Mutating an antibody Fv against a metallo-beta-lactamase domain-containing protein

The target is a metallo-beta-lactamase domain-containing protein from an Opitutae bacterium.

Target sequence: MDFQPIQITQWVSDKDKLDLFGREVDVLHVPGHCPGNVAFHVPSEGWCFVGDAIFAGSIGRTDLPGGDFATLEKSIKEKLYTLPPATSLHPGHGPDTTVEREMATNPFVPA

Starting Fv, numbered sequentially along each chain: VH: QVQLKQSGPGLVQPGGSLSITCTVSGFTSDFYTDHWVRQSPGKGLEWLGVIFSDGSTDYNTPFTSRLSINKDNSKSQVFFKMNSLQSNDTAIYYCARVDLLLGNSMYYWGQGTLVTVSA VL: DIQMTQSPVILSVSPGERVSFSCRASQSILKNLHWYQQRTNGSPRLLIKYATELVSGIPSRFSGSGSGTDFTLSINSVESEDIADYYCQQAFGYPWTFGAGTKLELK

Predicted starting complex, target first:
Amino acid sequence: MDFQPIQITQWVSDKDKLDLFGREVDVLHVPGHCPGNVAFHVPSEGWCFVGDAIFAGSIGRTDLPGGDFATLEKSIKEKLYTLPPATSLHPGHGPDTTVEREMATNPFVPA
Amino acid sequence: QVQLKQSGPGLVQPGGSLSITCTVSGFTSDFYTDHWVRQSPGKGLEWLGVIFSDGSTDYNTPFTSRLSINKDNSKSQVFFKMNSLQSNDTAIYYCARVDLLLGNSMYYWGQGTLVTVSA
Amino acid sequence: DIQMTQSPVILSVSPGERVSFSCRASQSILKNLHWYQQRTNGSPRLLIKYATELVSGIPSRFSGSGSGTDFTLSINSVESEDIADYYCQQAFGYPWTFGAGTKLELK
């Protein structure tokens, strides 16, 4: 289930697109930490909110029920490391980073 | 064909400064980092630092007070400057590029610049 | 800093022999280990990335194995152009560090 805050009108919705202060938000499916994990990419600003998928110099746990390292590795490489290099990654915890910084420095999912 | 071409060589007096320009040609990706590595008889291969595409840098701790890495993307050039050289800084200095699309490994190397610090 | 220890210092072998180079890290580096070749008067040349991945254009007689702290580079049948120094390098974290190298020479 997508935990997006955007819901139109009466009922909180699960939508493919979000509005963030008039900006289009792309929803990226990034399973591996948990099966339903998503990231929110704002191309116009160069932001990506990644929750617990990836952190500065680390990645989300994959050893809890529903987690899988091979799945998370694939998600990071295919959905996050393919964004523009300067894209800011905003994790659920810890400092922000960039796509380029993590491709260059992350020892758990290298480029 | 990717080529990294370094300026040099250099003879430096003790206490002097070293500047090396690395010019990159034939590289078309936006996914890269540029590194400096030196090689000396006393310490072998020694990583000195990196510059990211956004201009941010990380330096090996012993060099932080005297090393500056900069770049000019419009000229495809990376600049290495080190101050306060002493005899144990005599080495071959390399620039190297990581192509992040091929992995976090130094795939392309410059030809090296021999720097001699005479007593 | 992560220390990288290579052994032996020198390997002397006859052409056609199998040879192995050892590299040990002072802590786990997972598979973040690269191998380089350096011929006399040459720049380092990347051979193996991430411990086991043969780099495009490198002869298939080269292979790499290991993870964690213990790594091996192998040449299954040494040729005369393989005379060089061989270095391991960890890319787990900055500062990147190299082993002291192993010199391969022919008897």
């Amino acid at each position: 289930m997508d935990f997006q805050p955007i819901q139109i009108t009466q009922w909180v919705s699960d939508k493919d697109k979000l509005d963030l202060f008039g900006r289009e938000v792309d929803v990226l499916h990034v399973p591996g930490h948990c099966p339903g994990n998503v990231a929110f990419h704002v191309p116009s600003e160069g932001w990506c909110f990644v929750g617990d998928a990836i952190f500065a110099g680390s990645i989300g746990r994959t050893d809890l029920p529903g987690g899988d390292f091979a799945t998370l590795e694939k998600s990071i490489k295919e959905k996050l490391y393919t964004l523009p290099p300067a894209t800011s990654l905003h994790p659920g915890h810890g400092p922000d980073t960039t796509v380029e910084r993590e491709m260059a420095t992350n020892p758990f999912v290298p480029a | 064909q990717v080529q990294l071409k370094q300026s040099g060589p250099g003879l430096v007096q003790p206490g002097g400064s070293l500047s090396i320009t690395c010019t990159v040609s034939g590289f078309t990706s936006d996914f890269y980092t540029d590194h400096w590595v030196r090689q000396s008889p006393g310490k072998g291969l020694e990583w000195l630092g990196v510059i990211f595409s956004d201009g941010s840098t990380d330096y090996n701790t012993p060099f932080t007070s005297r090393l500056s890495i900069n770049k000019d993307n419009s000229k495809s050039q990376v600049f290495f400057k080190m101050n306060s050289l002493q005899s144990n800084d005599t080495a071959i200095y390399y620039c190297a590029r990581v192509d992040l699309l091929l992995g976090n490994s130094m795939y392309y190397w410059g030809q090296g610049t021999l720097v001699t610090v005479s007593a | 800093d992560i220390q990288m220890t290579q052994s032996p210092v020198i390997l002397s072998v006859s052409p056609g022999e199998r040879v192995s180079f050892s590299c040990r890290a002072s802590q786990s580096i997972l598979k973040n280990l690269h191998w380089y070749q350096q011929r006399t008067n040459g720049s380092p040349r990347l051979l193996i990335k991430y411990a086991t991945e043969l780099v495009s254009g490198i002869p298939s007689r080269f292979s790499g194995s290991g993870s964690g702290t213990d790594f091996t580079l192998s040449i299954n049948s040494v040729e005369s152009e393989d005379i060089a120094d061989y270095y391991c390098q960890q890319a787990f974290g900055y500062p990147w560090t190299f082993g002291a190298g192993t010199k391969l020479e022919l008897k």

All structures and effects described here were predicted by a model rather than measured, and real binding may differ.

Trial 1 made VH F52Y/S53Y/L100M in the starting design, the first baseline. The predicted effect was strongly negative. In CDR-H2, VH F52 had rested against target E100, R101 and A104, while VH S53 hydrogen-bonded to target E100. VH L100, in CDR-H3, had covered target M103, A104 and A111. The variant could not be placed reliably. Tyrosine is much larger than serine and may have crowded the target helix, but any of the three mutations could have been responsible.

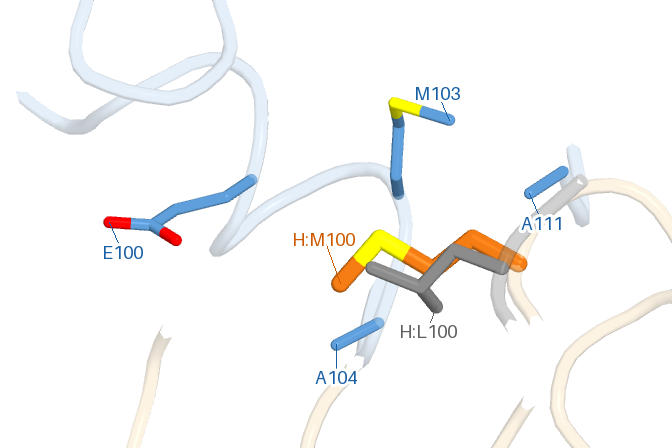
VH L100M near target E100, M103, A104 and A111, with the old side chain in gray, the new one in orange and target residues in blue. Dashes in these pictures mark polar contacts in a single prediction; the description keeps to bonds found in a majority of the models.

Trial 2 introduced VH D30T/F31R/D58E, which was predicted to be neutral. In CDR-H1, VH R31 kept the phenylalanine's packing against target P85 and M103 and added hydrogen bonds to the backbone of target Y81, T82 and L83. Arginine can do both because its long nonpolar stem ends in several hydrogen-bond donors. VH E58 preserved the salt bridge to target R101, and VH T30 lost a faint contact with target P85. The extra bonds brought no net gain, and the baseline stayed.

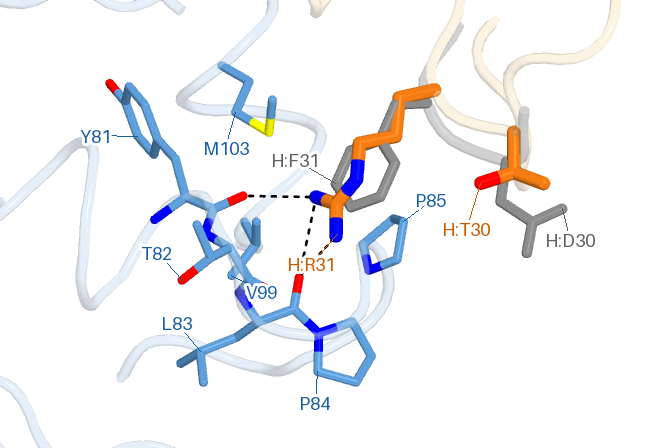
VH F31R and D30T beside target Y81, T82, L83, P85 and M103.

Trial 3 combined VH L100F with VL N32P and came out far behind in the prediction. In CDR-L1, VL N32 had lain against target P107 and hydrogen-bonded to its backbone. No dependable pose emerged for the variant. Proline cannot donate that bond, and a rigid phenyl ring may fit poorly where VH L100 met target M103 and A104.

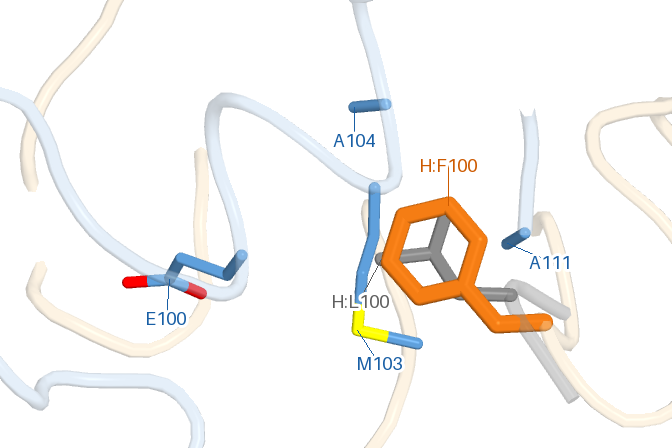
VH L100F near target E100, M103, A104 and A111.

Trial 4 tested VH F52N and VL L30V. The pair was predicted to be strongly deleterious. VH F52 had offered a broad ring to the helix around target R101, and VL L30 had packed against target F108. Both replacements were smaller, so lost nonpolar surface is a plausible cause, although the complex was too uncertain to show it.

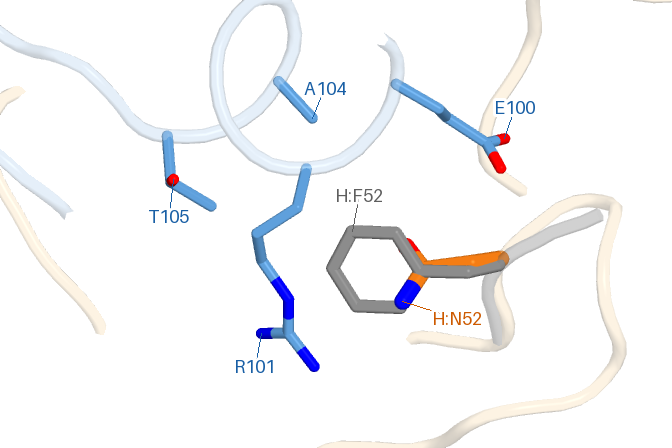
VH F52N, laid onto the earlier design's pose, near target E100, R101, A104 and T105.

Trial 5 made VH F52W and VL F92W, with a large negative predicted effect. The original phenylalanines had packed against the target helix and, from CDR-L3, against target P107. The model found no convincing arrangement with the tryptophans. Both sites stayed aromatic, which suggests that ring size or shape mattered at one or both.

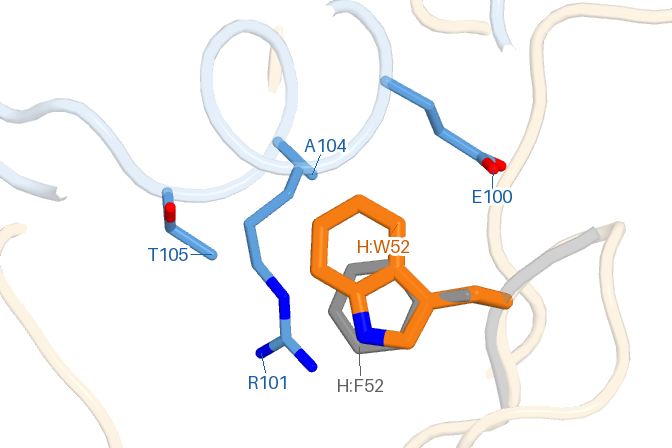
VH F52W, superimposed on the earlier design's pose, with target E100, R101, A104 and T105.

Trial 6 paired VH S53T with VL F92L and fell well behind in the prediction. VH T53 retained both the backbone and side-chain hydrogen bonds to target E100, and VL L92 still touched target P107. Nearby, however, VL N32 stopped packing against that proline. A flat ring may seat this loop better than leucine does, but such modest contact changes hardly explain the size of the drop.

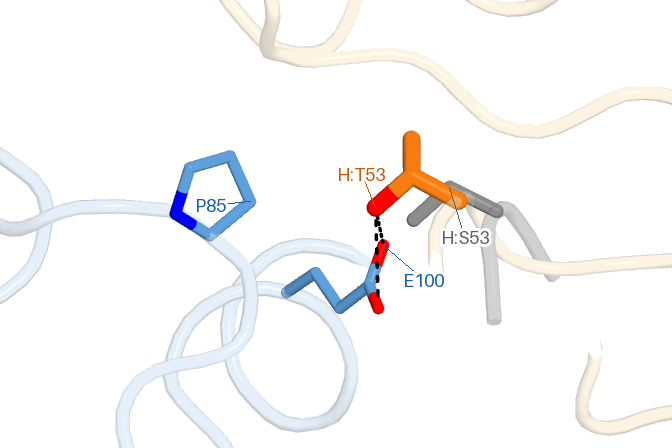
VH S53T with target P85 and E100.

Trial 7 introduced VH N104Y and VL L30F, which were predicted to be highly deleterious. VH N104, in CDR-H3, had packed against target A104 and hydrogen-bonded to its backbone, and VL L30 had met target F108. The variant's position on the target was unresolved. One or both rings may have needed more room than these sites allowed.

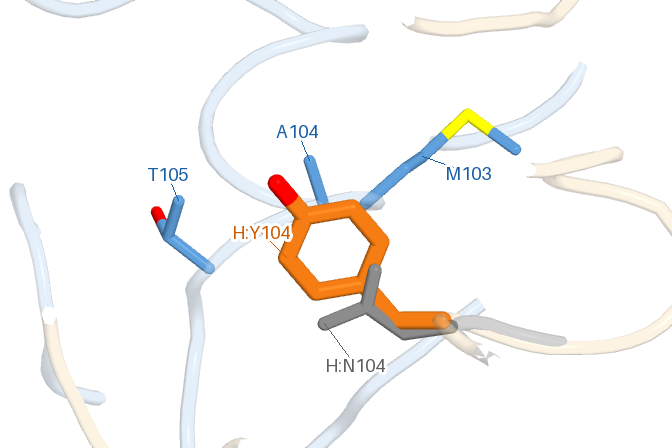
VH N104Y beside target M103, A104 and T105.

Trial 8 made VH D30Y/T33I, and the pair was predicted to be beneficial. VH T33 had only grazed target E100 and A104, whereas the larger, nonpolar isoleucine packed against both. VH Y30, like the aspartate, scarcely reached target P85. Elsewhere, VH F52 lost its contact with target A104, VL Y50 gained a hydrogen bond to the backbone of target A111, and VL K31 came near the similarly charged target K77. Fuller packing on the helix may have helped, though neither mutation was tested alone. Both entered the baseline.

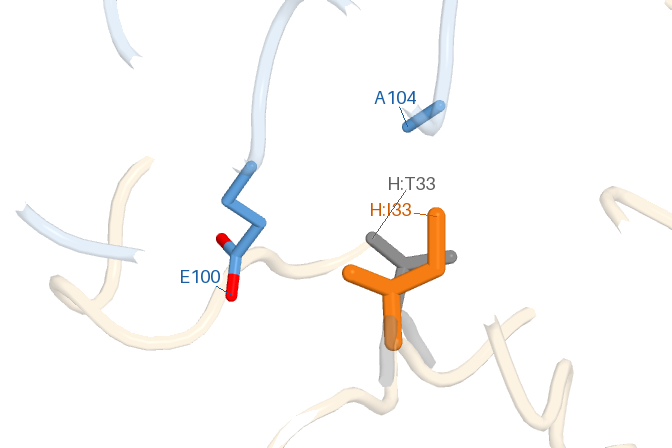
VH T33I next to target E100 and A104.

Trial 9 tested VH S53F with VL Y94F, and the predicted effect was sharply negative. VH S53 had hydrogen-bonded to target E100, and VL Y94 had packed against target T105. Each mutation removed a hydroxyl, and no reliable pose was obtained. Putting a bulky hydrophobic ring beside the glutamate seems the likelier problem, but the two were not separated.

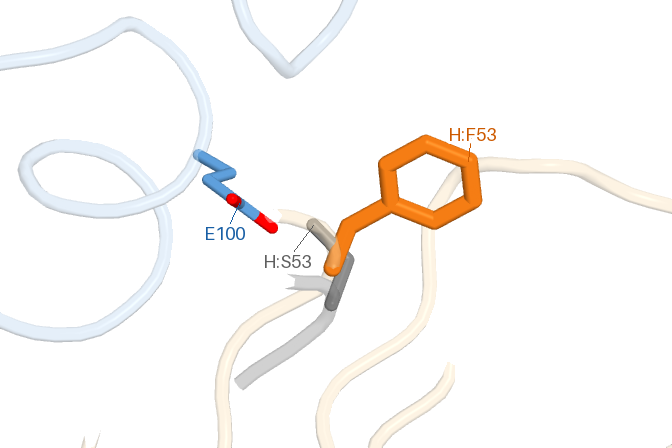
VH S53F beside target E100.

Trial 10 combined VH Y32L/I33A/N104V and was predicted to be strongly deleterious. VH A33 gave up the isoleucine's packing against target E100 and A104. VH V104 still touched target A104, but its side chain could not supply the asparagine's hydrogen bond. VH L32 remained marginal to target E100, as the tyrosine had been. VH F52 also lost contact with target E100, and VL K31 with target P110. A generally thinner interface probably contributed.

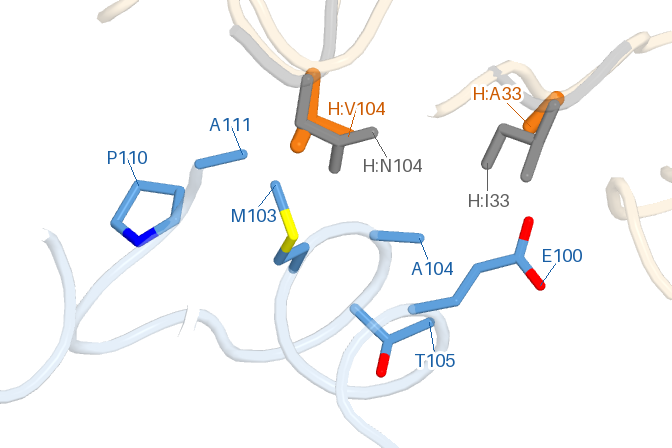
VH N104V and I33A near target E100, M103, A104, T105, P110 and A111.

Trial 11 made VH Y30I/F31K and VL N32T, which came out far behind in the prediction. VH K31 kept the packing against target P85 and M103 and added hydrogen bonds to the backbone of target Y81 and L83, while VH I30 stayed peripheral. The shorter VL T32 packed against target P107 without the asparagine's hydrogen bond. VL K31 lost a salt bridge to target E73, and VL Y50 lost its bond to target A111. These VL losses may have outweighed anything the new lysine offered.

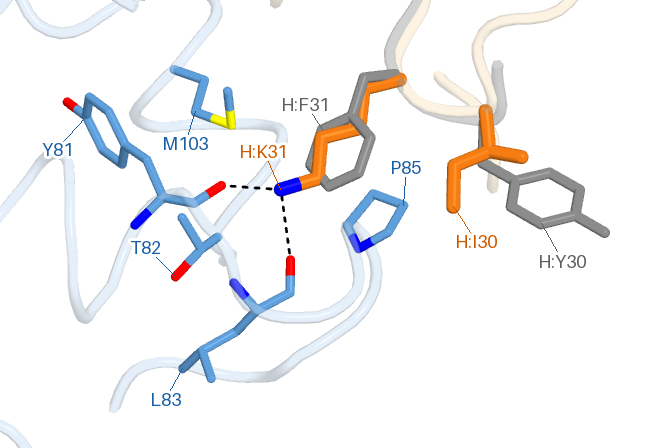
VH F31K and Y30I with target Y81, T82, L83, P85 and M103.

Trial 12 paired VH S105Y with VL F92Y, and the predicted effect was neutral. Neither serine nor tyrosine at VH 105 made lasting contact with the target. VL Y92 packed against target P107 as phenylalanine had, suggesting that the site tolerates an added hydroxyl. VH F31 and F52 gained packing on the helix, while VH I33 lost some and VL K31 lost its salt bridge. The baseline was unchanged.

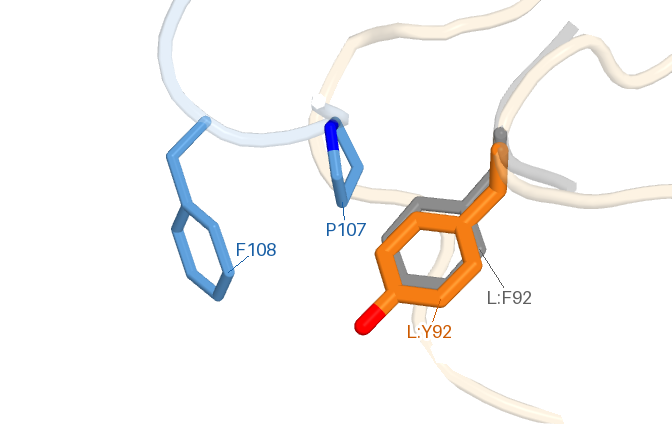
VL F92Y beside target P107 and F108.

Trial 13 introduced VH Y30D/G103S and came out ahead in the prediction. The restored VH D30 only brushed target P85, and VH S103, in CDR-H3, only brushed target A111, just as their predecessors had. VH I33 lost its packing against target A104. The contacts do not explain the gain, although replacing glycine might have made the loop less flexible. Both mutations were carried forward.

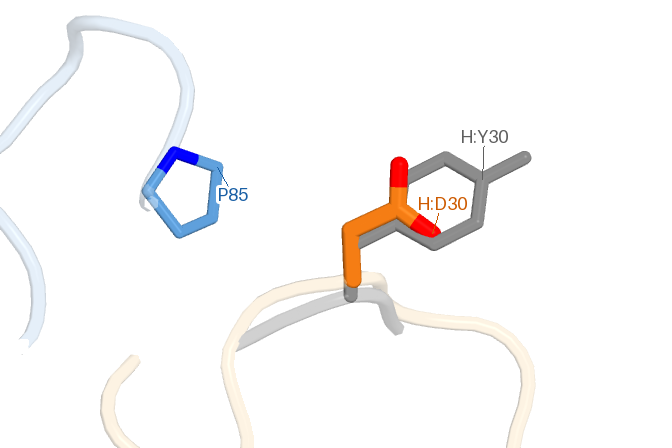
VH Y30D near target P85.

Trial 14 tested VH F31R/I33T/T57A, with a positive predicted effect. VH R31 hydrogen-bonded to the backbone of target Y81 and L83 while maintaining the packing against target P85 and M103. The restored VH T33 gave up packing on target E100, and VH 57 had no stable target contact before or after. Around them, VH D30 settled against target P85, the VH Y32 backbone hydrogen-bonded to target E100, and VH L100 took over from VH F52 in packing against that glutamate. VH N104 lost its bond and packing with target A104.

The arginine's bonds are an attractive explanation, but the same mutation was part of neutral trial 2, so its value may depend on the surrounding residues. All three mutations joined the baseline.

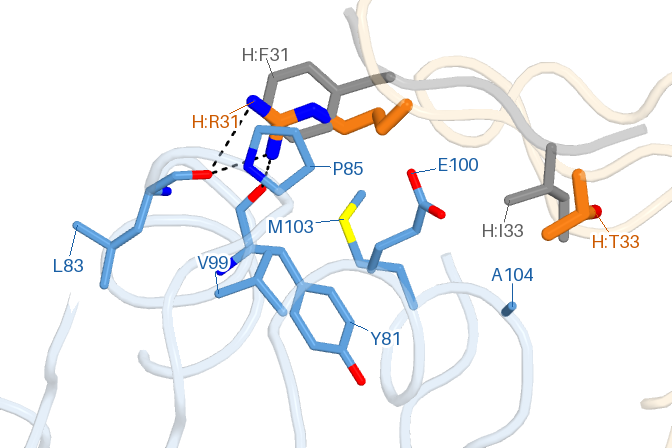
VH F31R and I33T with target Y81, L83, P85, E100, M103 and A104.

Trial 15 made VH F52Y/S103R, which was predicted to be strongly deleterious. VH Y52 extended the phenylalanine's packing from target R101 to target E100. VH R103 packed against target A111 and hydrogen-bonded to its backbone, but also brought a positive charge close to target K77. Meanwhile VH D30 lost its packing on target P85, and VH Y32 and L100 lost their contacts with target E100. Charge repulsion, a disturbed fit along the helix, or both may have overridden the new contacts.

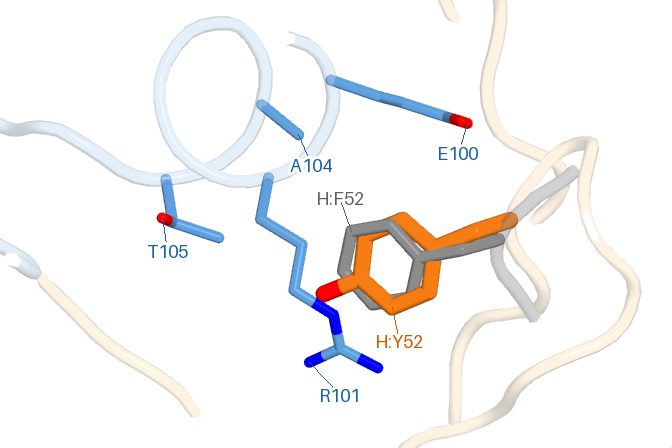
VH F52Y near target E100, R101, A104 and T105.

Trial 16 combined VH N104M with VL L30M, and the predicted effect was large and negative. VH M104 turned the asparagine's light contacts into packing against target M103, A104, T105 and P110. VL M30 reached target P107 as well as F108. Yet VH Y32 and L100 again lost their hold on target E100, and VL K31 lost its salt bridge to target E73. The longer side chains may have gained local contact at the cost of the wider fit.

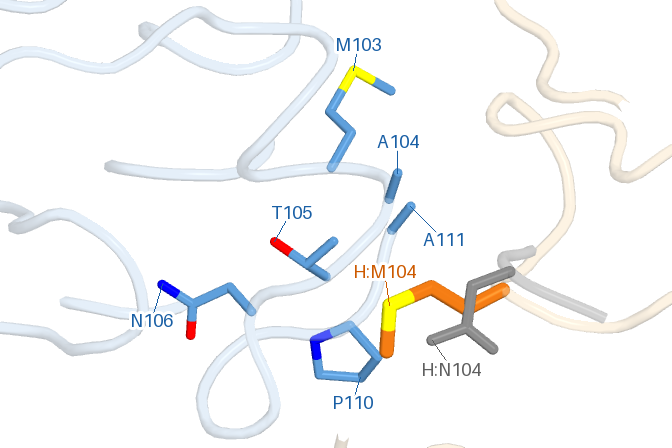
VH N104M among target M103, A104, T105, P110 and A111.

Trial 17 paired VH R31Q with VL Y94H and finished far behind in the prediction. The shorter, uncharged VH Q31 kept contact with target P85 but lost the arginine's backbone hydrogen bonds and its packing against target M103. VL H94 hardly reached target T105, where tyrosine had packed. The supporting contacts of VH D30, Y32 and L100 seen in trial 14 also disappeared. Both replacements appeared too small for their sites.

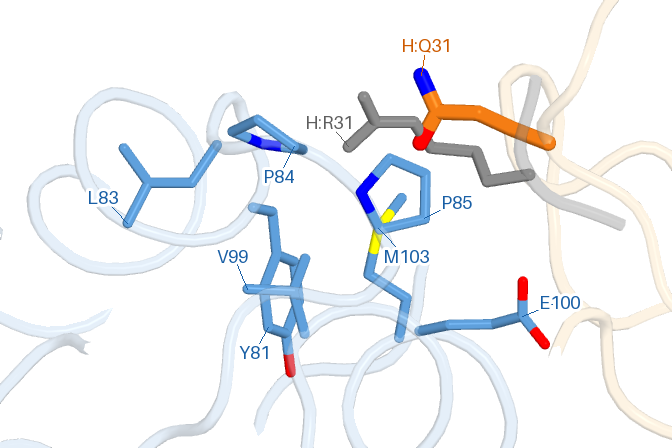
VH R31Q beside target Y81, L83, P85 and M103.

Trial 18 introduced VH D30T/F52Y and VL F92H, a set predicted to be highly deleterious. VH T30 loosened the contact with target P85, VH Y52 added packing on target E100, and VL H92 stayed against target P107. VH R31 gained contacts with target T82, but the VH Y32 hydrogen bond and the VL K31 salt bridge vanished, and VH D54 approached the similarly charged target E100. As in trial 15, tyrosine at VH 52 accompanied an altered arrangement around that glutamate, though it was never tested alone.

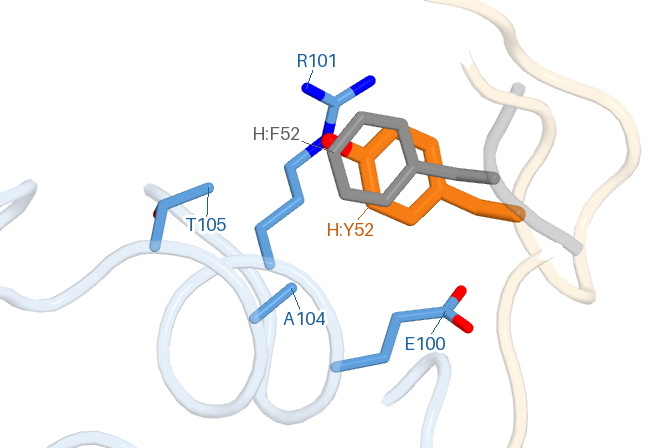
VH F52Y with target E100, R101, A104 and T105.

The best design overall was the baseline from trial 14, which came out far ahead of the start in the prediction and had a confidently modelled interface. The mutations at VH 30 and 33 had both reverted, leaving VH F31R/T57A/G103S as the net difference.

Final Fv: VH: QVQLKQSGPGLVQPGGSLSITCTVSGFTSDRYTDHWVRQSPGKGLEWLGVIFSDGSADYNTPFTSRLSINKDNSKSQVFFKMNSLQSNDTAIYYCARVDLLLSNSMYYWGQGTLVTVSA VL: DIQMTQSPVILSVSPGERVSFSCRASQSILKNLHWYQQRTNGSPRLLIKYATELVSGIPSRFSGSGSGTDFTLSINSVESEDIADYYCQQAFGYPWTFGAGTKLELK

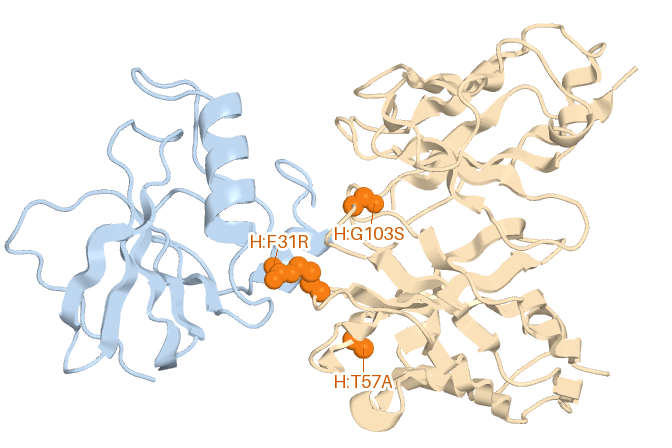
The whole final complex, with the target in pale blue, the Fv in pale orange and side chains that differ from the start as orange spheres.

The predictions favored a binder that holds the target helix around E100 to T105 along with the loops on either side. On the VH side, this meant a long side chain at 31 that packs against target P85 and M103, with arginine also bonding to the backbone of target Y81 and L83. Target E100 was best met by a small hydroxyl residue at VH 53 and the backbone of VH 32. Target R101 suited phenylalanine at VH 52 and an acidic residue at VH 58, while leucine at VH 100 covered target E100, M103 and A104.

On the VL side, the predictions favored leucine at 30 against target F108, phenylalanine or tyrosine at 92 against target P107, and asparagine at 32 to bond to that proline's backbone. Tyrosines at VL 50 and 94 served target P110 and A111, and target T105, respectively. VL K31 supplied a salt bridge to target E73, despite lying near target K77.

The predictions argued against replacing VH F52 or N104, putting rings at VH 53 or 100, shortening VH R31, and adding further positive charge near target K77. Because mutations were always made in groups, these are cautions about combinations rather than verdicts on single residues. Variants that added local contacts often fell behind when bonds elsewhere, especially to target E100 and E73, were lost.